Q: What surface of the target does this binder cover?

A: A mostly helical patch, with adjoining loops, on a bacterial putative pterin-4-alpha-carbinolamine dehydratase. The structures and binding outcomes here are all predictions, with no measurements behind them.

Q: Here is the target: MAERDPLTAAEVRENLAHWEGWSGDTSRISKTYQLDYYTSIEVINEVAEVAQRLQHHPDIDIRWERLHFSMTTYTAGGVVTPLDFKLVAEIERIAAAHGATTAA

And the starting 79-residue minibinder: DNVSGLFIYRVRKDGLPGAIFVLLDGDTLTRDYIDARGNVETSELPLSPADARDAAAVRRRADAFARRFAAERGIEVLN

Structure prediction before any mutation:
Amino acid sequence: MAERDPLTAAEVRENLAHWEGWSGDTSRISKTYQLDYYTSIEVINEVAEVAQRLQHHPDIDIRWERLHFSMTTYTAGGVVTPLDFKLVAEIERIAAAHGATTAA
Amino acid sequence: DNVSGLFIYRVRKDGLPGAIFVLLDGDTLTRDYIDARGNVETSELPLSPADARDAAAVRRRADAFARRFAAERGIEVLN
Repeated sequence: MAERDPLTAAEVRENLAHWEGWSGDTSRISKTYQLDYYTSIEVINEVAEVAQRLQHHPDIDIRWERLHFSMTTYTAGGVVTPLDFKLVAEIERIAAAHGATTAA
Repeated sequence: DNVSGLFIYRVRKDGLPGAIFVLLDGDTLTRDYIDARGNVETSELPLSPADARDAAAVRRRADAFARRFAAERGIEVLN
């Protein structure tokens, strides 16, 4: 199951560079969006649907108009895997459709 | 020393965002194209064992596998 295989530090660094505002290391990657509170709820619901289809769920933290996603693959020992980056791509697509911006 | 096995391409088709993932699984490259609606199209490209162990070969083959597919489908690669 290659998509749940641990990524190297170089792989994480290289693939994070494709996505504005995403940061982390081999243990965890994350981003915070700036988005209206109720619009954030819509984004969370759409992300949850994708996460269920992927069988892979991010940690989600919402505080006012800041929506934070964080992820790691616990079943691979708490390391970042290709599946975490698939989740990044889906979150970016959904967030963009709702007008989210990268939080400062 | 570890061979990179994941190659991601941010893409756009008809003005809408998507992504292509190429993942090395054993000796086979798997390409997932995720369109703007979240639909996924998957294809595979087997590599020789020698190519699968060669980091430069894997990168070249993965890049070609993604970019040729994108070109054939009118998909713009952004990275």

Each round changes the incumbent, the best design so far. What happens to binding with L6F?

A: Predicted binding decreases. Leu6, on the binder's first strand, rests against target Leu7, Asn15, Pro82 and Phe85. Phenylalanine loses Leu7, and backbone hydrogen bonds to target Glu11 and His18 disappear elsewhere, so the ring may unsettle the strand in this setting.

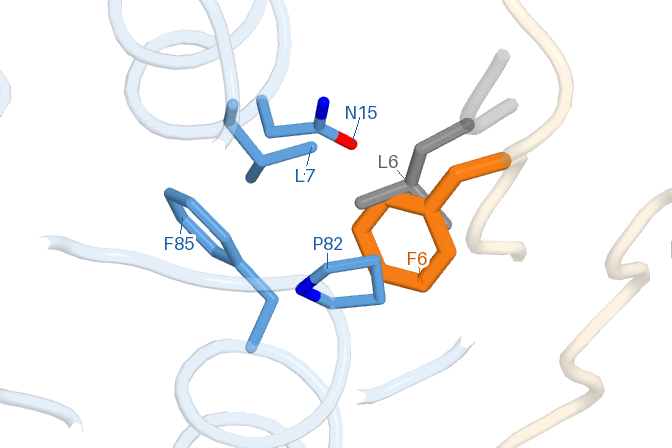
L6F, with the old side chain gray, the new one orange, and target Leu7, Asn15, Pro82 and Phe85 blue. Throughout, dashed lines are the polar contacts of just the one model drawn; a bond that most other predictions lack is treated as absent in the text.

Q: Could S4G boost binding?

A: No, it is predicted to reduce it. The binder's loop residue Ser4 lies against target Glu11 and hydrogen-bonds to it. Glycine, lacking a side chain, only grazes that glutamate.

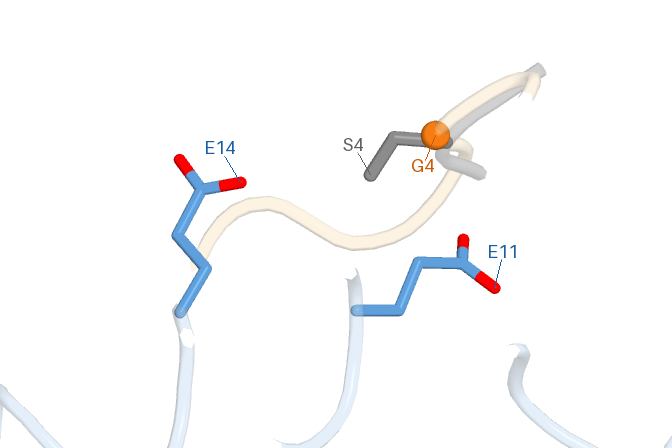
S4G beside target Glu11 and Glu14.

Q: How would F7I+R37E change the interaction?

A: It would weaken it greatly, by prediction. Before and after, binder positions 7 and 37 merely brush target Asn15 and Arg93, respectively. The contacts don't explain the drop, and neither change can be singled out.

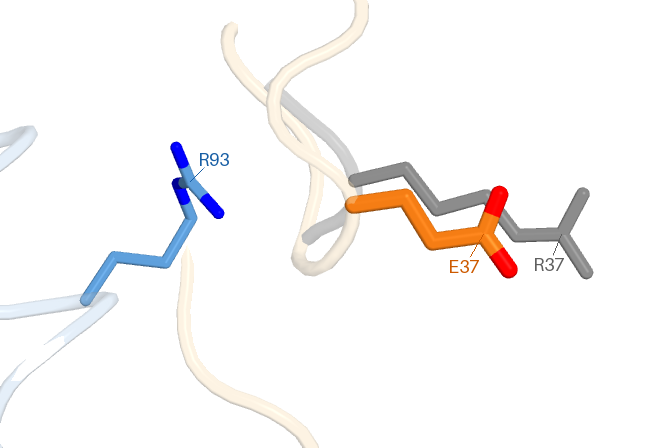
R37E beside target Arg93.

Q: Does R10S outperform the incumbent?

A: No, it underperforms in the model. Arg10, on the binder's first strand, lies along target His18 and Trp19 and hydrogen-bonds to the His18 backbone. Serine seems too short to do either job.

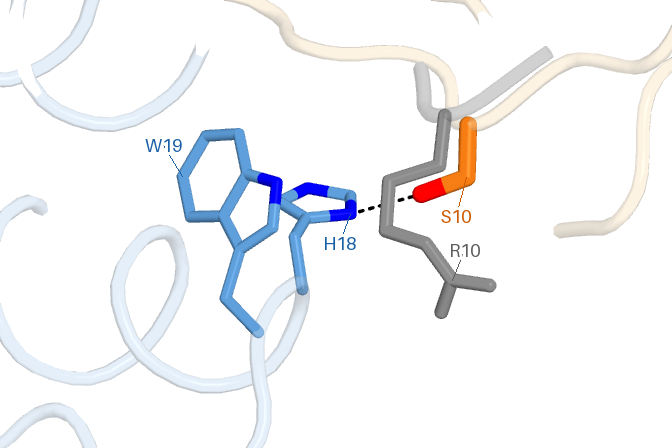
R10S with target His18 and Trp19.

Q: Would you expect F21E to help the binder engage?

A: No, I expect it to hinder engagement severely. Phe21, on the binder's second strand, covers target Phe85, Lys86 and Ala89. The variant has no reliable pose, but burying a charge on that largely nonpolar patch is plausibly costly.

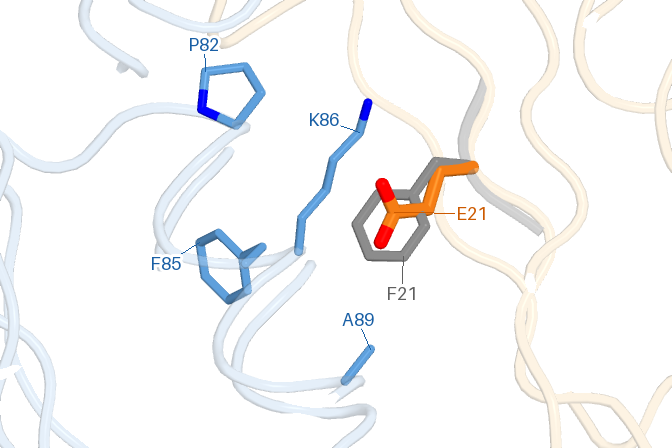
F21E laid onto the earlier design's pose, with target Pro82, Phe85, Lys86 and Ala89.

Q: What happens to binding if D25R goes in?

A: Computed binding falls sharply. Either side chain on the binder's second strand meets target Ala2, and binder Ile34 gains contact with target Glu90, so the contacts leave this loss unexplained.

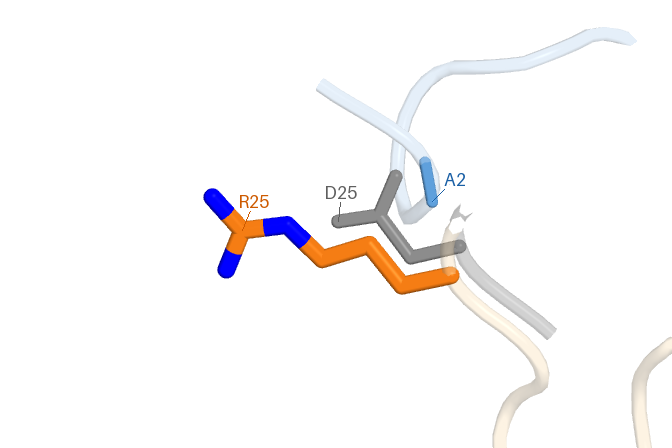
D25R beside target Ala2.

Q: Could I8T boost binding?

A: Yes, the predicted boost is large, making this the new incumbent. Ile8, on the binder's first strand, contacts target Asn15, Trp19 and Phe85, with a backbone hydrogen bond to His18. Threonine instead nestles against His18 and Trp19 and hydrogen-bonds to Asn15, while binder Pro17 reaches target Arg93. A small side chain bearing both a hydroxyl and a methyl may suit this partly polar spot.

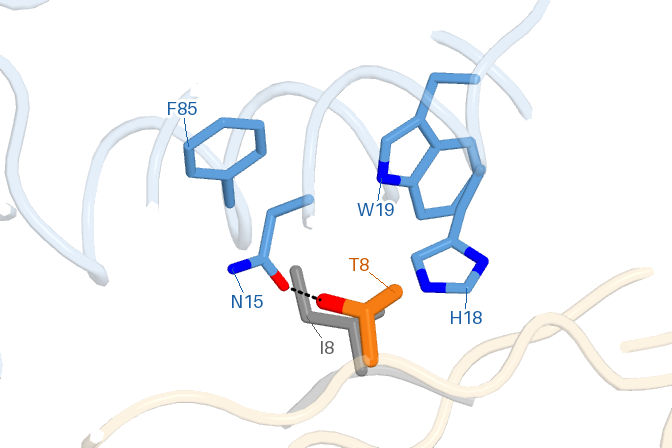
I8T among target Asn15, His18, Trp19 and Phe85.

Q: With Thr8 in the binder, how would L6F change the interaction?

A: Predicted binding is about the same, so the incumbent keeps leucine. Phenylalanine preserves the contacts with target Leu7, Asn15, Pro82 and Phe85. Other binder residues add contacts with target Asn15, His18 and Trp19, without evident benefit.

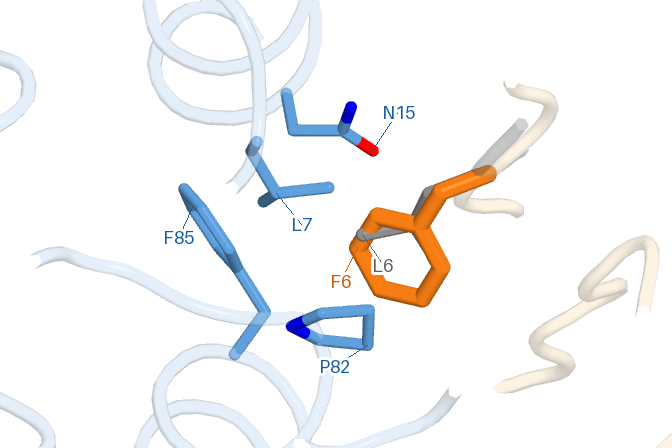
L6F with target Leu7, Asn15, Pro82 and Phe85.

Q: Does A19E outperform the incumbent?

A: No, it is predicted to underperform badly. Ala19, on the binder's second strand, tucks its methyl against target Trp19. Glutamate yields no trustworthy pose; its size or its charge could be responsible.

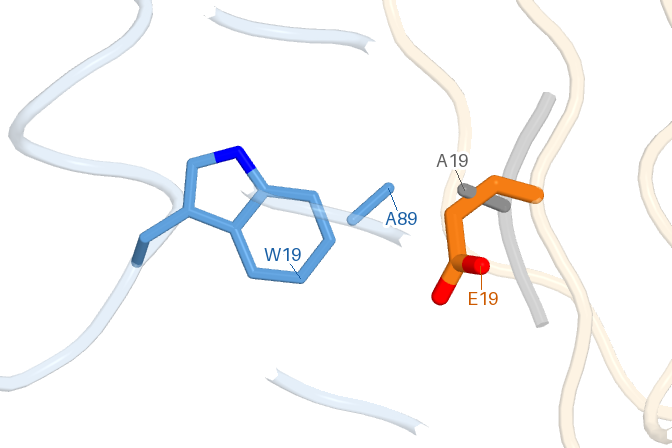
A19E near target Trp19 and Ala89.

Q: Would you expect F21L+V40T to help?

A: Yes, it is expected to help, and both changes carry forward. Binder Leu21 keeps target Phe85 and Lys86 but gives up Ala89. On the fourth strand, Thr40 skims target Glu90, where valine has no steady partner. Binder Thr8 gains a backbone hydrogen bond to target Asn15, binder Asn79 replaces it against target His18, and binder Pro17 leaves target Arg93. A likely repulsion between binder Asp32 and target Glu3 also disappears. The binder may settle differently, but neither change alone can take the credit.

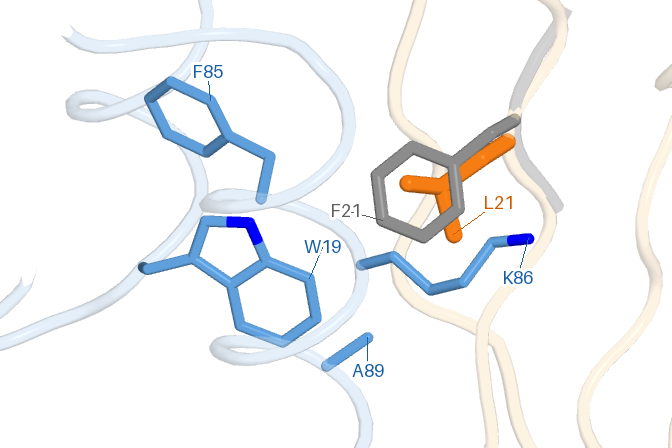
F21L with target Trp19, Phe85, Lys86 and Ala89.

Q: What happens to binding with R10K+R59E?

A: Modelled binding decreases. Binder Lys10 keeps target Trp19 and forms a salt bridge with Glu92, but loses His18. On the binder's second helix, Glu59 forfeits arginine's salt bridge to target Glu14. Either loss could matter, even though binder Pro17 regains target Arg93.

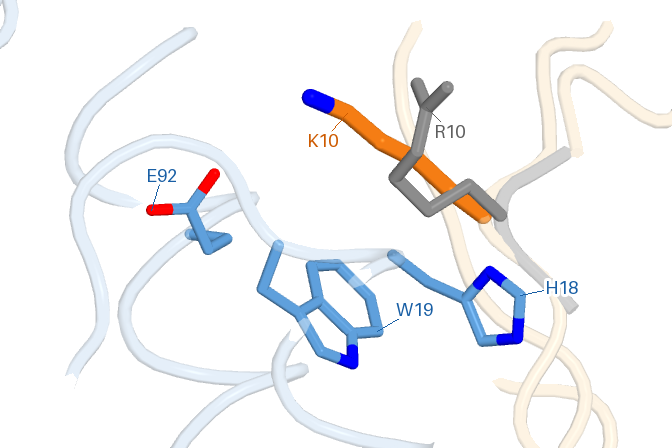
R10K with target His18, Trp19 and Glu92.

Q: Could R59N boost binding?

A: No, a steep reduction is predicted. Asparagine makes no lasting target contact. It is shorter than arginine and uncharged, which suggests that the lost salt bridge to target Glu14 is important.

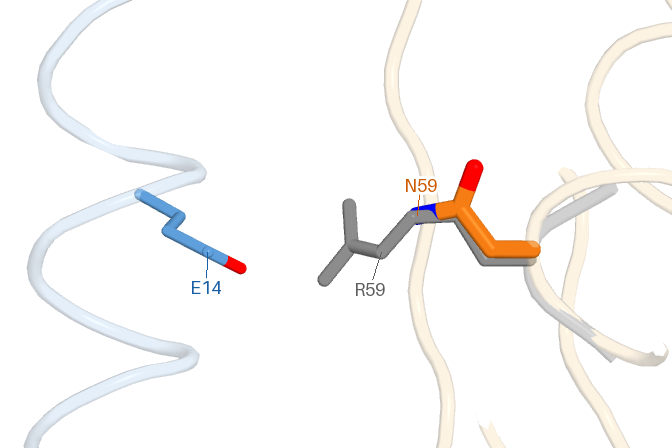
R59N near target Glu14.

Q: How would L6M+I34L change the interaction?

A: It would weaken it, according to the model. Binder Met6 keeps all of leucine's partners, while position 34, on the third strand, shifts from target Glu90 to Lys86. That shift or methionine's flexibility might be the cost; this round cannot separate them.

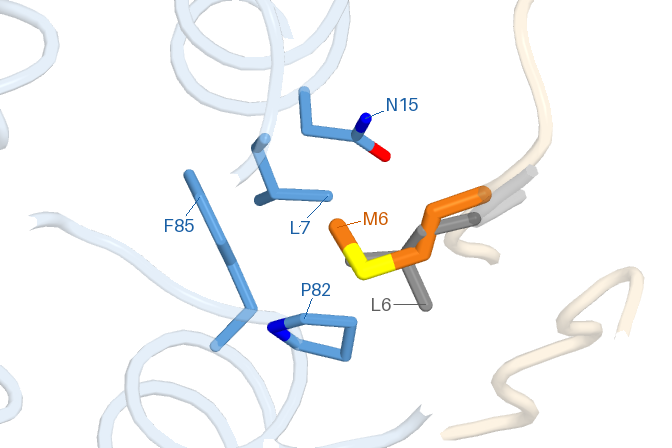
L6M with target Leu7, Asn15, Pro82 and Phe85.

Q: Does I34D outperform the incumbent?

A: No, its predicted binding is far poorer. Binder Ile34 leans on target Glu90, and aspartate puts a negative charge beside that acid. Repulsion probably outweighs the new contacts elsewhere with target His18 and Arg53.

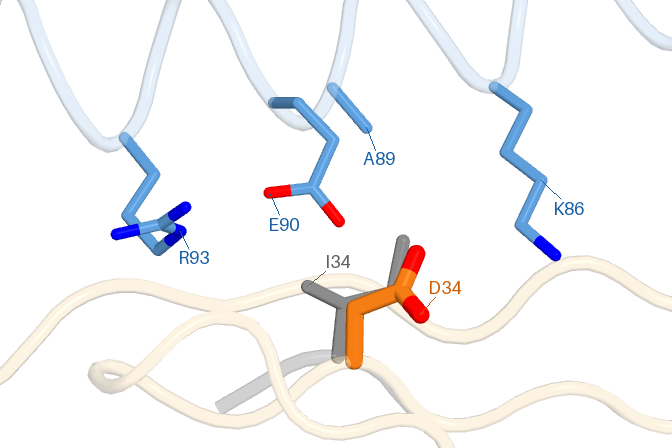
I34D with target Lys86, Ala89, Glu90 and Arg93.

Q: Would you expect A19Q to help?

A: No, I expect it to hinder engagement greatly. Binder Ala19 fits against target Trp19, whereas the glutamine variant cannot be placed with confidence. Since neutral glutamine fares like glutamate, size is the likelier problem.

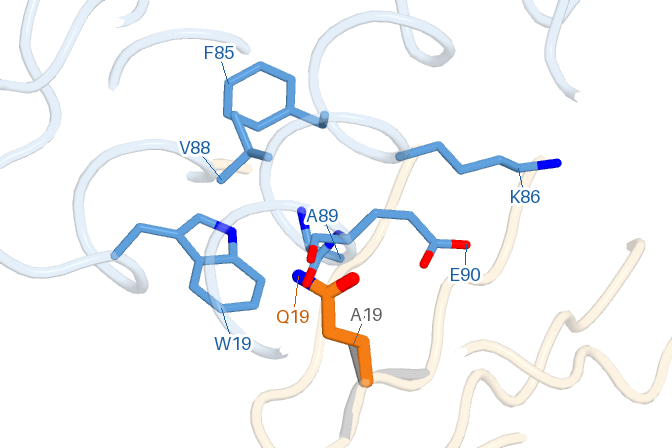
A19Q laid onto the earlier design's pose, with target Trp19, Phe85, Lys86, Val88, Ala89 and Glu90.

Q: What happens when L6F goes into the present incumbent?

A: Predicted binding increases, and the change is kept. Binder Phe6 retains leucine's contacts and adds a backbone hydrogen bond to target Glu11. Binder Thr8 now presses on target Asn15 and hydrogen-bonds to Trp19, while binder Leu21 leaves target Phe85. The smaller residue at 21 may make room for the ring, though V40T arrives with it, so that remains an inference.

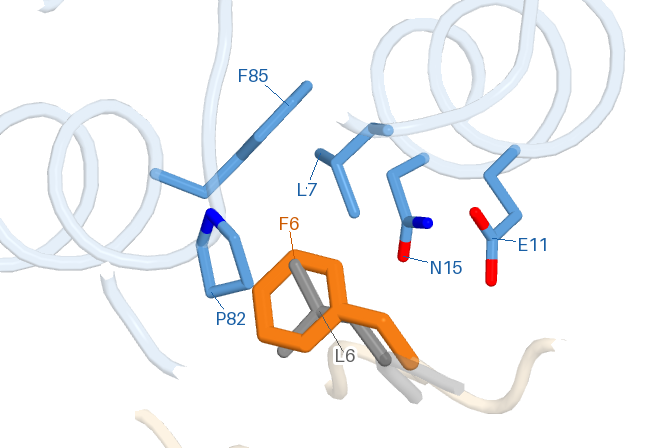
L6F with target Leu7, Glu11, Asn15, Pro82 and Phe85.

Q: Which design is best overall?

A: The one carrying L6F+I8T+F21L+V40T, with a confidently modelled interface and far better predicted binding than the start: DNVSGFFTYRVRKDGLPGAILVLLDGDTLTRDYIDARGNTETSELPLSPADARDAAAVRRRADAFARRFAAERGIEVLN

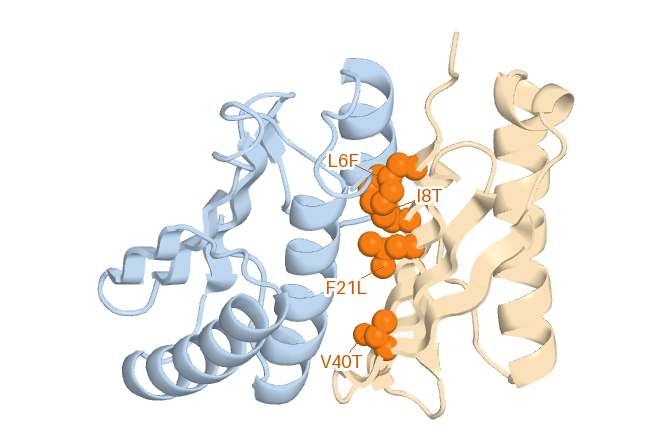
The final complex, with the target pale blue, the binder pale orange, and side chains that differ from the start as orange spheres.

Q: What does this target want from a binder?

A: The predictions favor a first strand that hydrogen-bonds along target Glu11, Asn15, His18 and Trp19, with serine just before it at binder position 4, threonine at 8 and arginine at 10. Position 6 takes a hydrophobic side chain against target Leu7, Pro82 and Phe85, but context matters: phenylalanine hurts, ties or helps depending on the rest of the binder.

They also favor a small alanine at 19 against target Trp19, nonpolar residues at 21 and 34, and arginine at 59 to pair with target Glu14. They argue against longer polar side chains at 19, acids at 21 or 34, and giving up either arginine's contacts. D25R and F7I+R37E are also best avoided, a reminder that sparse contact does not make a position safe to change.